# Changing a minibinder against a bacterial GNAT family acetyltransferase

Target: MTDLTIVKNDFCISTDKTKLDIDTIYTFLAKEAYWCLNIPKDRVLVSIENSLCFGVYTGSRQIGFARIISDFSTIAYLGDVFIVKDYRGMGLSKWLMETIMNHPDLQGLRRWILLTGDAHQLYRQFGWKEIADPSLWMELHNKNAYTK

Starting binder: NYAEEVVFLFHKMNFYYNKAKEYKAKGNTKKYKRFDRLEKKADKKFRRLSKKGDEVAVFTDSSIYERIEKELQ

Backbone model:
């Protein structure tokens, strides 16, 4: 159980789940994240438990997050990426992506997958592209997973 | 070395922060204030050291928390 910590100036990135501010993550995902509005807190907790998680910190305050679902051998799904509003525009999202893409346990994978409505240019910097052949992809999407 | 000291300080301030939060929730004002003070002291030293240095990366395991707990005894 080895965790990465990277420090750059006053900012830190760490995979140590004991540092995660669950209330910050839950509040953002349930109230602000368009892709999972109204997600129940127990779902957030289970997702964190079963994923590789990156927290972004200034001091002890969590200001960002990313979550990876992966077998560490073939594929990875990147999701729930955010930087809190007051800390955007400082290069932290790019630094977070650099950290994720260089993580030694995530090398050599056949495919990385993400969904984004508004951050395409960030991910293109790291070689991500829109799906080349959508006819090879299928989804089963429950649009009402968290709605009443 | 510098990388290990900086990362240890980061772990230490976060550990004290979590302890302060725990004791505040329990209503233990004496221990809350003790750990709040310890956290602020570690944060100040961390910011002084990290401000002047290069980017560092360190891998750690749970033994780092045992080391922090020993410092408290």
């Amino acid at each position: 159980m080895t965790d990465l910590t990277i420090v750059k100036n006053d900012f830190c990135i760490s995979t140590d789940k004991t540092k995660l501010d669950i209330d910050t993550i839950y509040t953002f995902l349930a109230k602000e994240a368009y892709w999972c509005l109204n997600i129940p807190k127990d779902r957030v907790l289970v997702s964190i438990e079963n994923s590789l998680c990156f927290g972004v910190y200034t001091g002890s305050r969590q200001i960002g997050f990313a979550r990876i679902i992966s077998d560490f051998s073939t594929i990875a799904y990147l999701g729930d990426v955010f930087i809190v509003k007051d800390y955007r525009g400082m290069g932290l999202s790019k630094w977070l992506m650099e950290t994720i893409m260089n993580h030694p346990d995530l090398q050599g994978l056949r495919r990385w997958i993400l969904l984004t409505g508004d951050a395409h240019q960030l991910y293109r910097q790291f070689g991500w592209k829109e799906i080349a052949d959508p006819s090879l992809w299928m989804e089963l999407h429950n649009k009402n997973a968290y709605t009443k | 070395n510098y990388a290990e000291e900086v990362v240890f300080l980061f772990h230490k301030m976060n550990f004290y922060y979590n302890k302060a939060k725990e004791y505040k929730a329990k209503g233990n004002t004496k221990k809350y204030k003790r750990f709040d003070r310890l956290e602020k002291k570690a944060d100040k030293k961390f910011r002084r050291l990290s401000k002047k240095g290069d980017e560092v990366a360190v891998f750690t395991d749970s033994s780092i928390y045992e080391r922090i707990e020993k410092e408290l005894q």

The site centered on the target's strand from D3 to K8, which paired with a strand of the binder. The binder's first helix lay across target T5, C12, K19 and Y57, and its second reached the loop at N9 and D10. All structures here were modeled, so every effect on binding is a prediction, not a measurement. Each mutant was compared with the baseline, the best design up to that point.

## H to N at position 11, M to V at position 13, F to W at position 59

These changes were predicted to stabilize the complex and became the baseline. Binder N11 kept the hydrogen bond to target K19, while V13 packed against the target's G59–S60 loop. The broader ring of binder W59 added target D3 to the T2, L4 and P104 that phenylalanine had covered, a plausible but unisolated source of the gain.

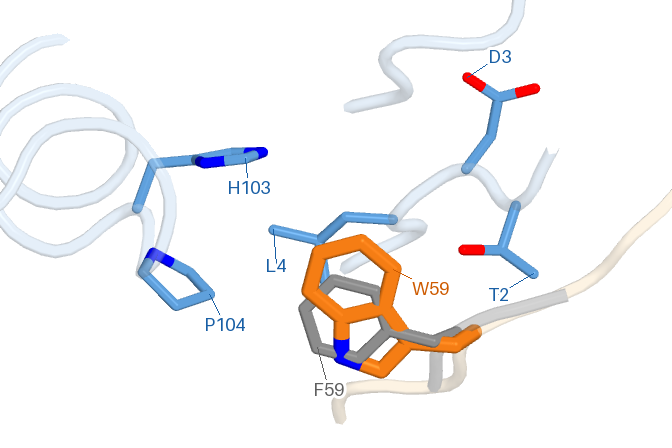
F to W at position 59 beside target T2, D3, L4 and P104, with the old side chain gray, the new one orange and target residues blue. These views use one predicted model apiece and draw its polar contacts as dashes; the discussion ignores those that don't recur across predictions.

## R to Y at position 47, D to E at position 54, E to I at position 55

Predicted binding was much weaker. Tyrosine still touched target D10 but gave up arginine's salt bridge to it and hydrogen bond to T58. Isoleucine lost the contacts with target I6 and W95, while binder position 54 stayed peripheral. The lost polar partnerships probably mattered.

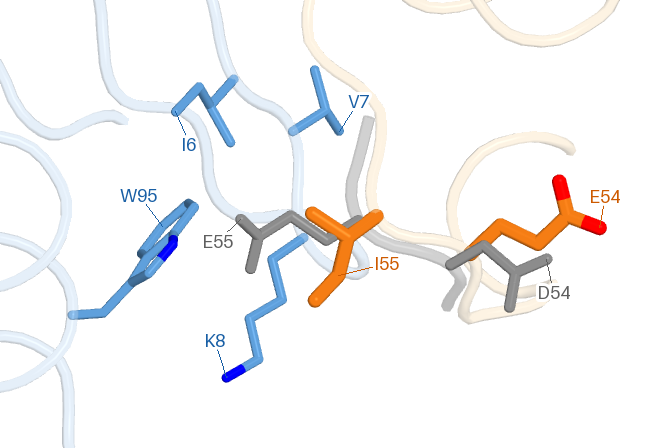
E to I at position 55 and D to E at position 54, with target I6, V7, K8 and W95.

## G to T at position 53

This change was predicted to be harmful. The binder's loop glycine had grazed target K8 and N9, whereas threonine made no lasting contact. Glycine may permit a turn that a β-branched residue resists.

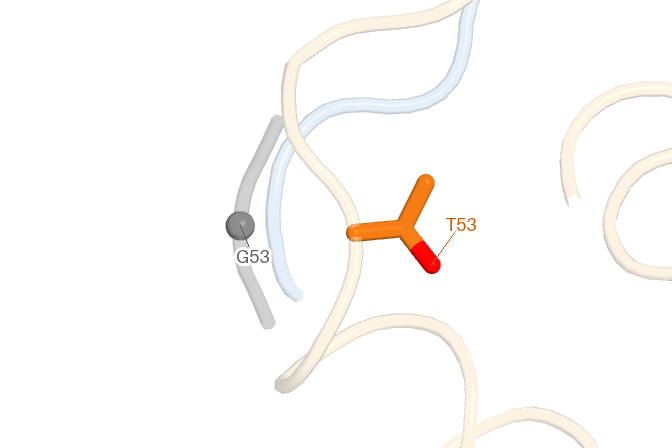
G to T at position 53, with the old binder laid onto the new pose.

## V to P at position 58

The predicted effect was strongly negative, and no reliable binding mode emerged. Binder V58 had paired with target T5 through the backbone. Proline lacks an amide hydrogen, so it likely interrupted the shared sheet.

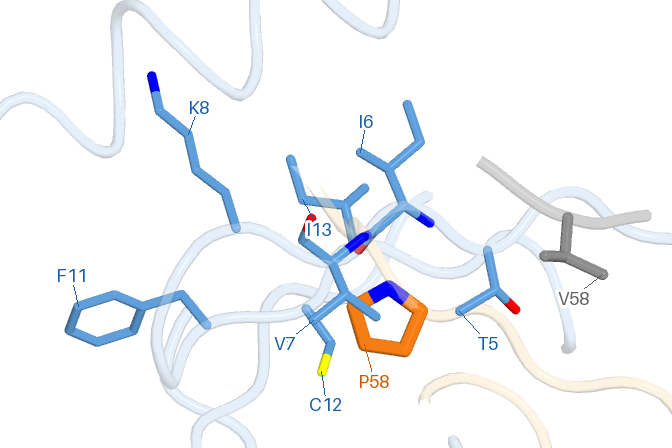
V to P at position 58, laid onto the earlier pose near target T5, I6 and V7.

## K to I at position 51

The change was predicted to be harmless but no better, and was not kept. Lysine, on the binder's second helix, had no stable partner, and isoleucine only brushed target N9.

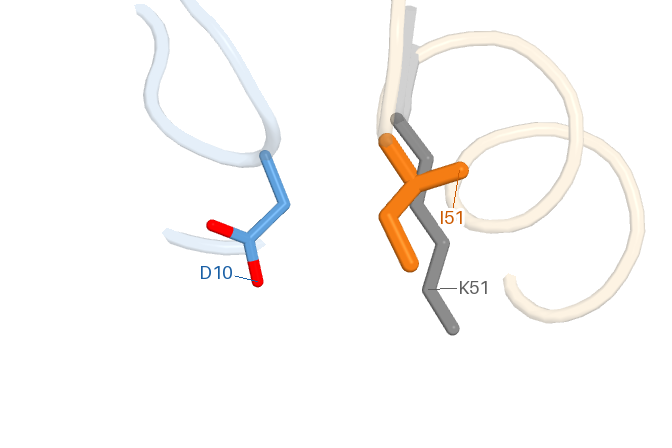
K to I at position 51, with target D10.

## K to R at position 51

This mutant was predicted to bind more tightly and became the baseline. Unlike lysine, arginine packed against target D10 and formed a salt bridge with it. The charge was unchanged, so the reach and hydrogen-bonding geometry of the guanidinium group probably made the difference.

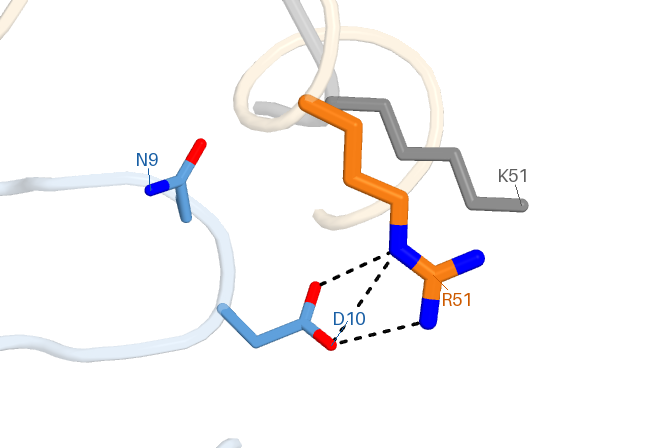
K to R at position 51, with target N9 and D10.

## E to K at position 5, N to H at position 11, W to Y at position 59

Together these were predicted to destabilize the complex. Binder position 5 made no lasting contact either way, and H11 still bonded to target K19. Y59 retained target L4 and P104 but lost T2, D3 and H103, suggesting that this patch suited the larger ring.

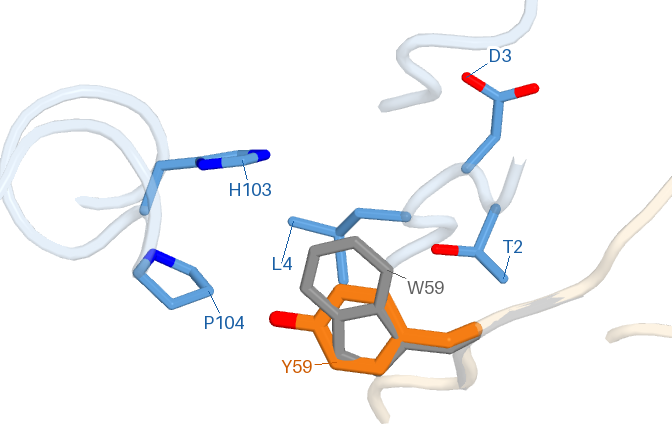
W to Y at position 59, with target T2, D3, L4, H103 and P104.

## N to S at position 11, F to Y at position 46, Y to H at position 65

Predicted binding fell sharply, leaving no trustworthy placement. In the baseline, binder N11 bonded to target K19, F46 rested against V7 and C12, and Y65 bonded to D16, T18 and K19. Shorter side chains at 11 and 65 may have fallen short of their partners, but the effects could not be separated.

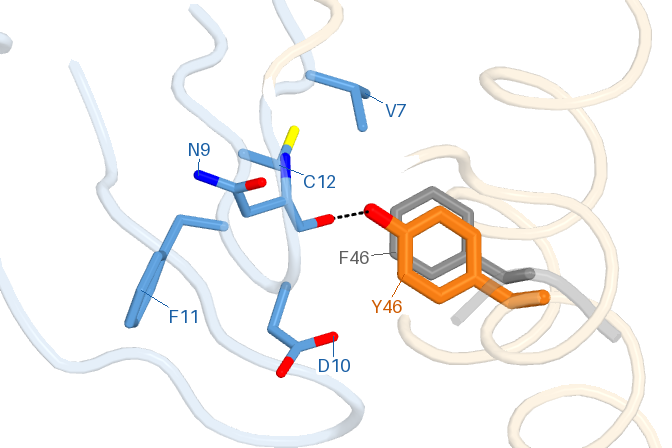
F to Y at position 46, with target V7, D10 and C12.

## Y to F at position 17, S to Y at position 50, R to N at position 51

This combination was predicted to be very harmful, and the binder's position was uncertain. Binder Y17 had lain against target S60, S50 had bonded to the N9 backbone, and R51 had paired with D10. Asparagine could not supply that charge, and tyrosine at 50 may have crowded the loop.

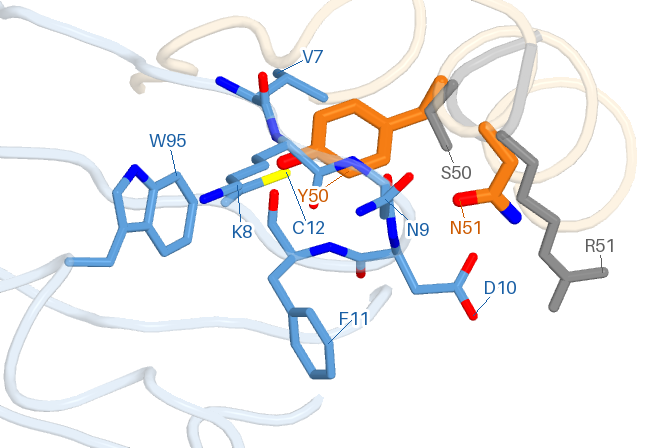
S to Y at position 50 and R to N at position 51, laid onto the earlier pose near target N9 and D10.

## V to A at position 13, V to W at position 56, Y to H at position 65

The mutant was predicted to bind far more weakly, with no dependable model of the complex. Alanine offered less surface to target G59 and S60, and tryptophan may have been too bulky where binder V56 paired with target V7. Histidine again replaced the hydrogen-bonding binder Y65, making it a suspect, though it was never tested alone.

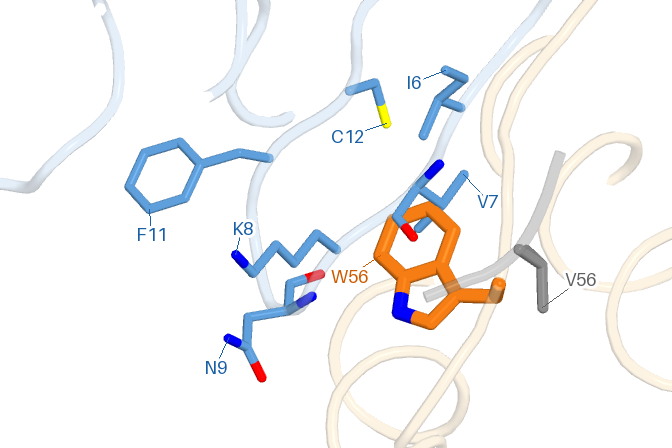
V to W at position 56, laid onto the earlier pose near target I6, V7 and K8.

## E to A at position 39, E to R at position 55, V to T at position 56

The predicted effect was markedly negative. Alanine dropped the hydrogen bond to target S60, and threonine kept the strand pairing with target V7 but lost the packing. Binder R55 left target K8 and W95 and formed a salt bridge with E98, which apparently did not compensate.

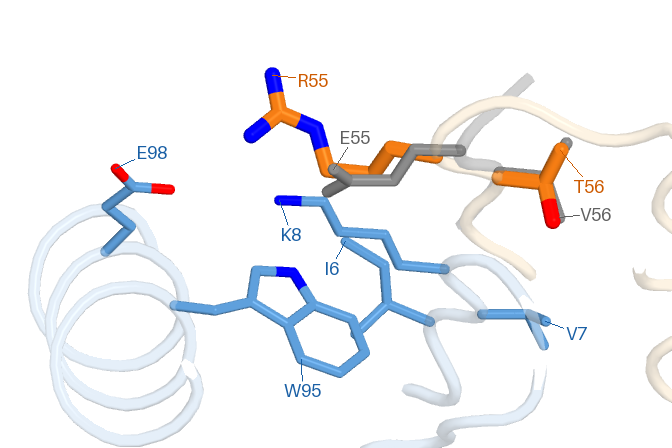
E to R at position 55 and V to T at position 56, with target V7, K8, W95 and E98.

## R to L at position 51, E to K at position 55, A to E at position 57

Predicted binding was weaker. Binder L51 packed against target N9 and D10, and E57 against L4 and I6, but the salt bridge to D10 and position 55's hydrogen bond to W95 disappeared. Lysine also put positive charge beside target K8, perhaps adding repulsion.

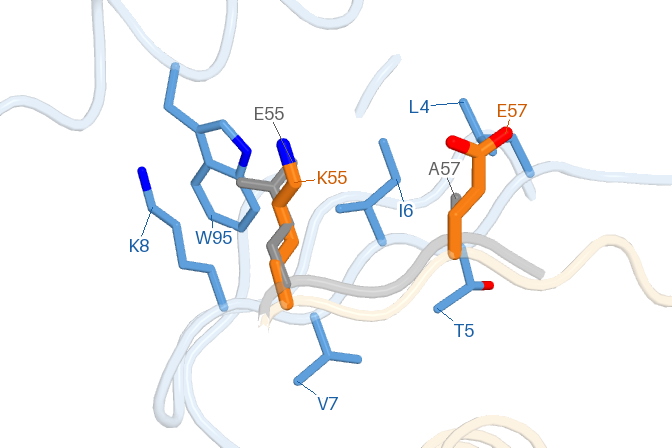
E to K at position 55 and A to E at position 57, with target L4, I6, K8 and W95.

## F to L at position 10, N to Y at position 18, R to F at position 47

These changes were predicted to destabilize the complex greatly. Binder F10 had spanned target T5, C12, K19 and Y57, whereas leucine reached only V7 and C12. F47 lost arginine's bonds to target D10 and T58. Binder Y18 gained hydrogen bonds to the target backbone from K19 to D21, seemingly too little to offset the losses.

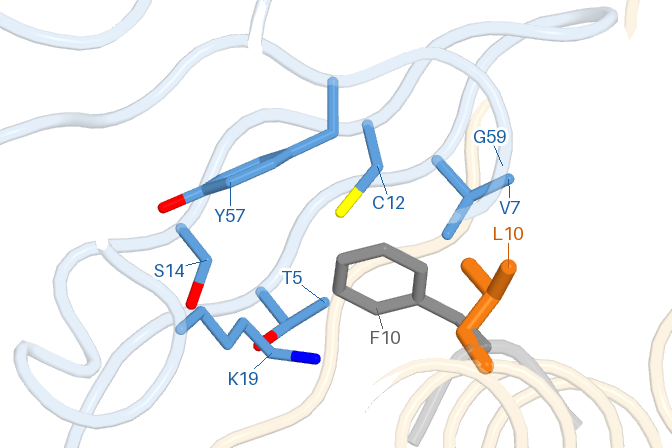
F to L at position 10, with target T5, V7, C12, K19 and Y57.

## N to I at position 14, N to Q at position 18, F to H at position 46

This set was predicted to be helpful and became the baseline. On the binder's first helix, I14 extended the packing from target K19 to Y57 and S60, the longer Q18 bonded to the T18 backbone, and K21 gained a salt bridge with target D23. H46 only skimmed target V7 and C12, so the benefit more likely came from the first helix.

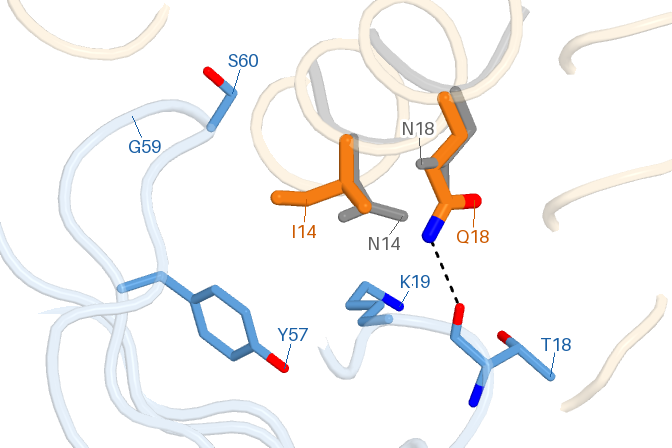
N to I at position 14 and N to Q at position 18, with target T18, K19, Y57 and S60.

## F to I at position 10, I to V at position 14, E to K at position 55

The mutant was predicted to bind much more weakly. Like leucine before it, binder I10 touched only target V7 and C12. V14 lost target Y57 and S60, and K55 lost I6. Shrinking neighboring side chains on the helix probably left the surface around target Y57 underfilled.

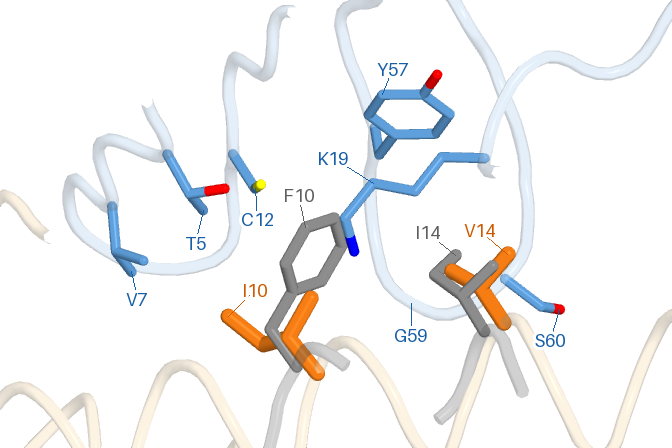
F to I at position 10 and I to V at position 14, with target C12, K19, Y57 and S60.

## V to S at position 6, E to V at position 39, D to E at position 54

The predicted effect was negative. Serine largely gave up the hydrophobic contact with target V7, and valine could not maintain glutamate's hydrogen bond to target S60. Either loss could have contributed, while binder position 54 remained marginal.

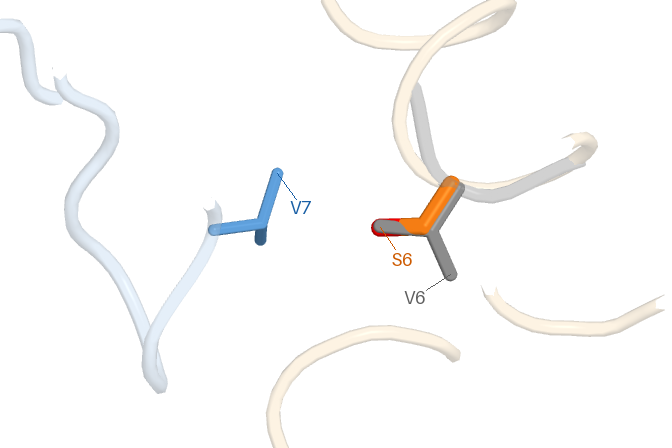
V to S at position 6, with target V7.

## The final design and what the target favors

The best design carried N11, V13, I14, Q18, H46, R51 and W59, and was predicted, with a confidently modeled interface, to bind far more tightly than the start.

Final binder: NYAEEVVFLFNKVIFYYQKAKEYKAKGNTKKYKRFDRLEKKADKKHRRLSRKGDEVAVWTDSSIYERIEKELQ

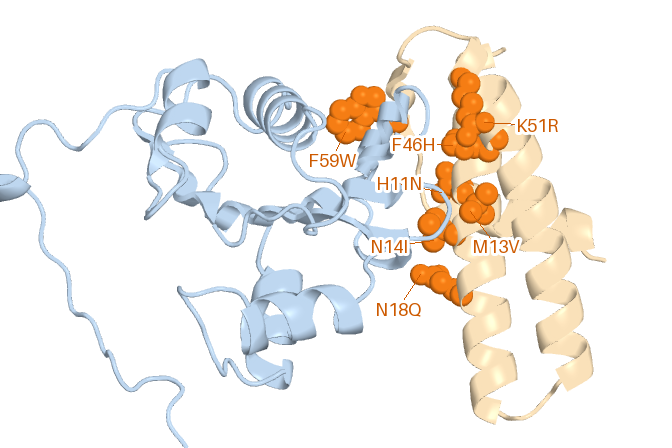
The final complex, with the target pale blue, the binder pale orange and side chains that differ from the start as orange spheres.

The predictions favored intact backbone pairing of binder positions 56, 58 and 60 with target V7, T5 and D3, glycine at 53, and arginine at 51 facing target D10. Other preferences rested on combined changes and were less certain. On the binder, they included phenylalanine at 10 and isoleucine at 14 over target K19 and Y57, tryptophan at 59 over L4 and P104, and valines at 6 and 56 against V7. Around the rim, the models favored binder R47 near target D10, E39 near S60, Q18 and Y65 near T18, a small S50 near N9, and E55 beside K8. They argued against proline in the paired strand, smaller aliphatic residues at 10, positive charge at 55, and uncharged replacements for the arginines.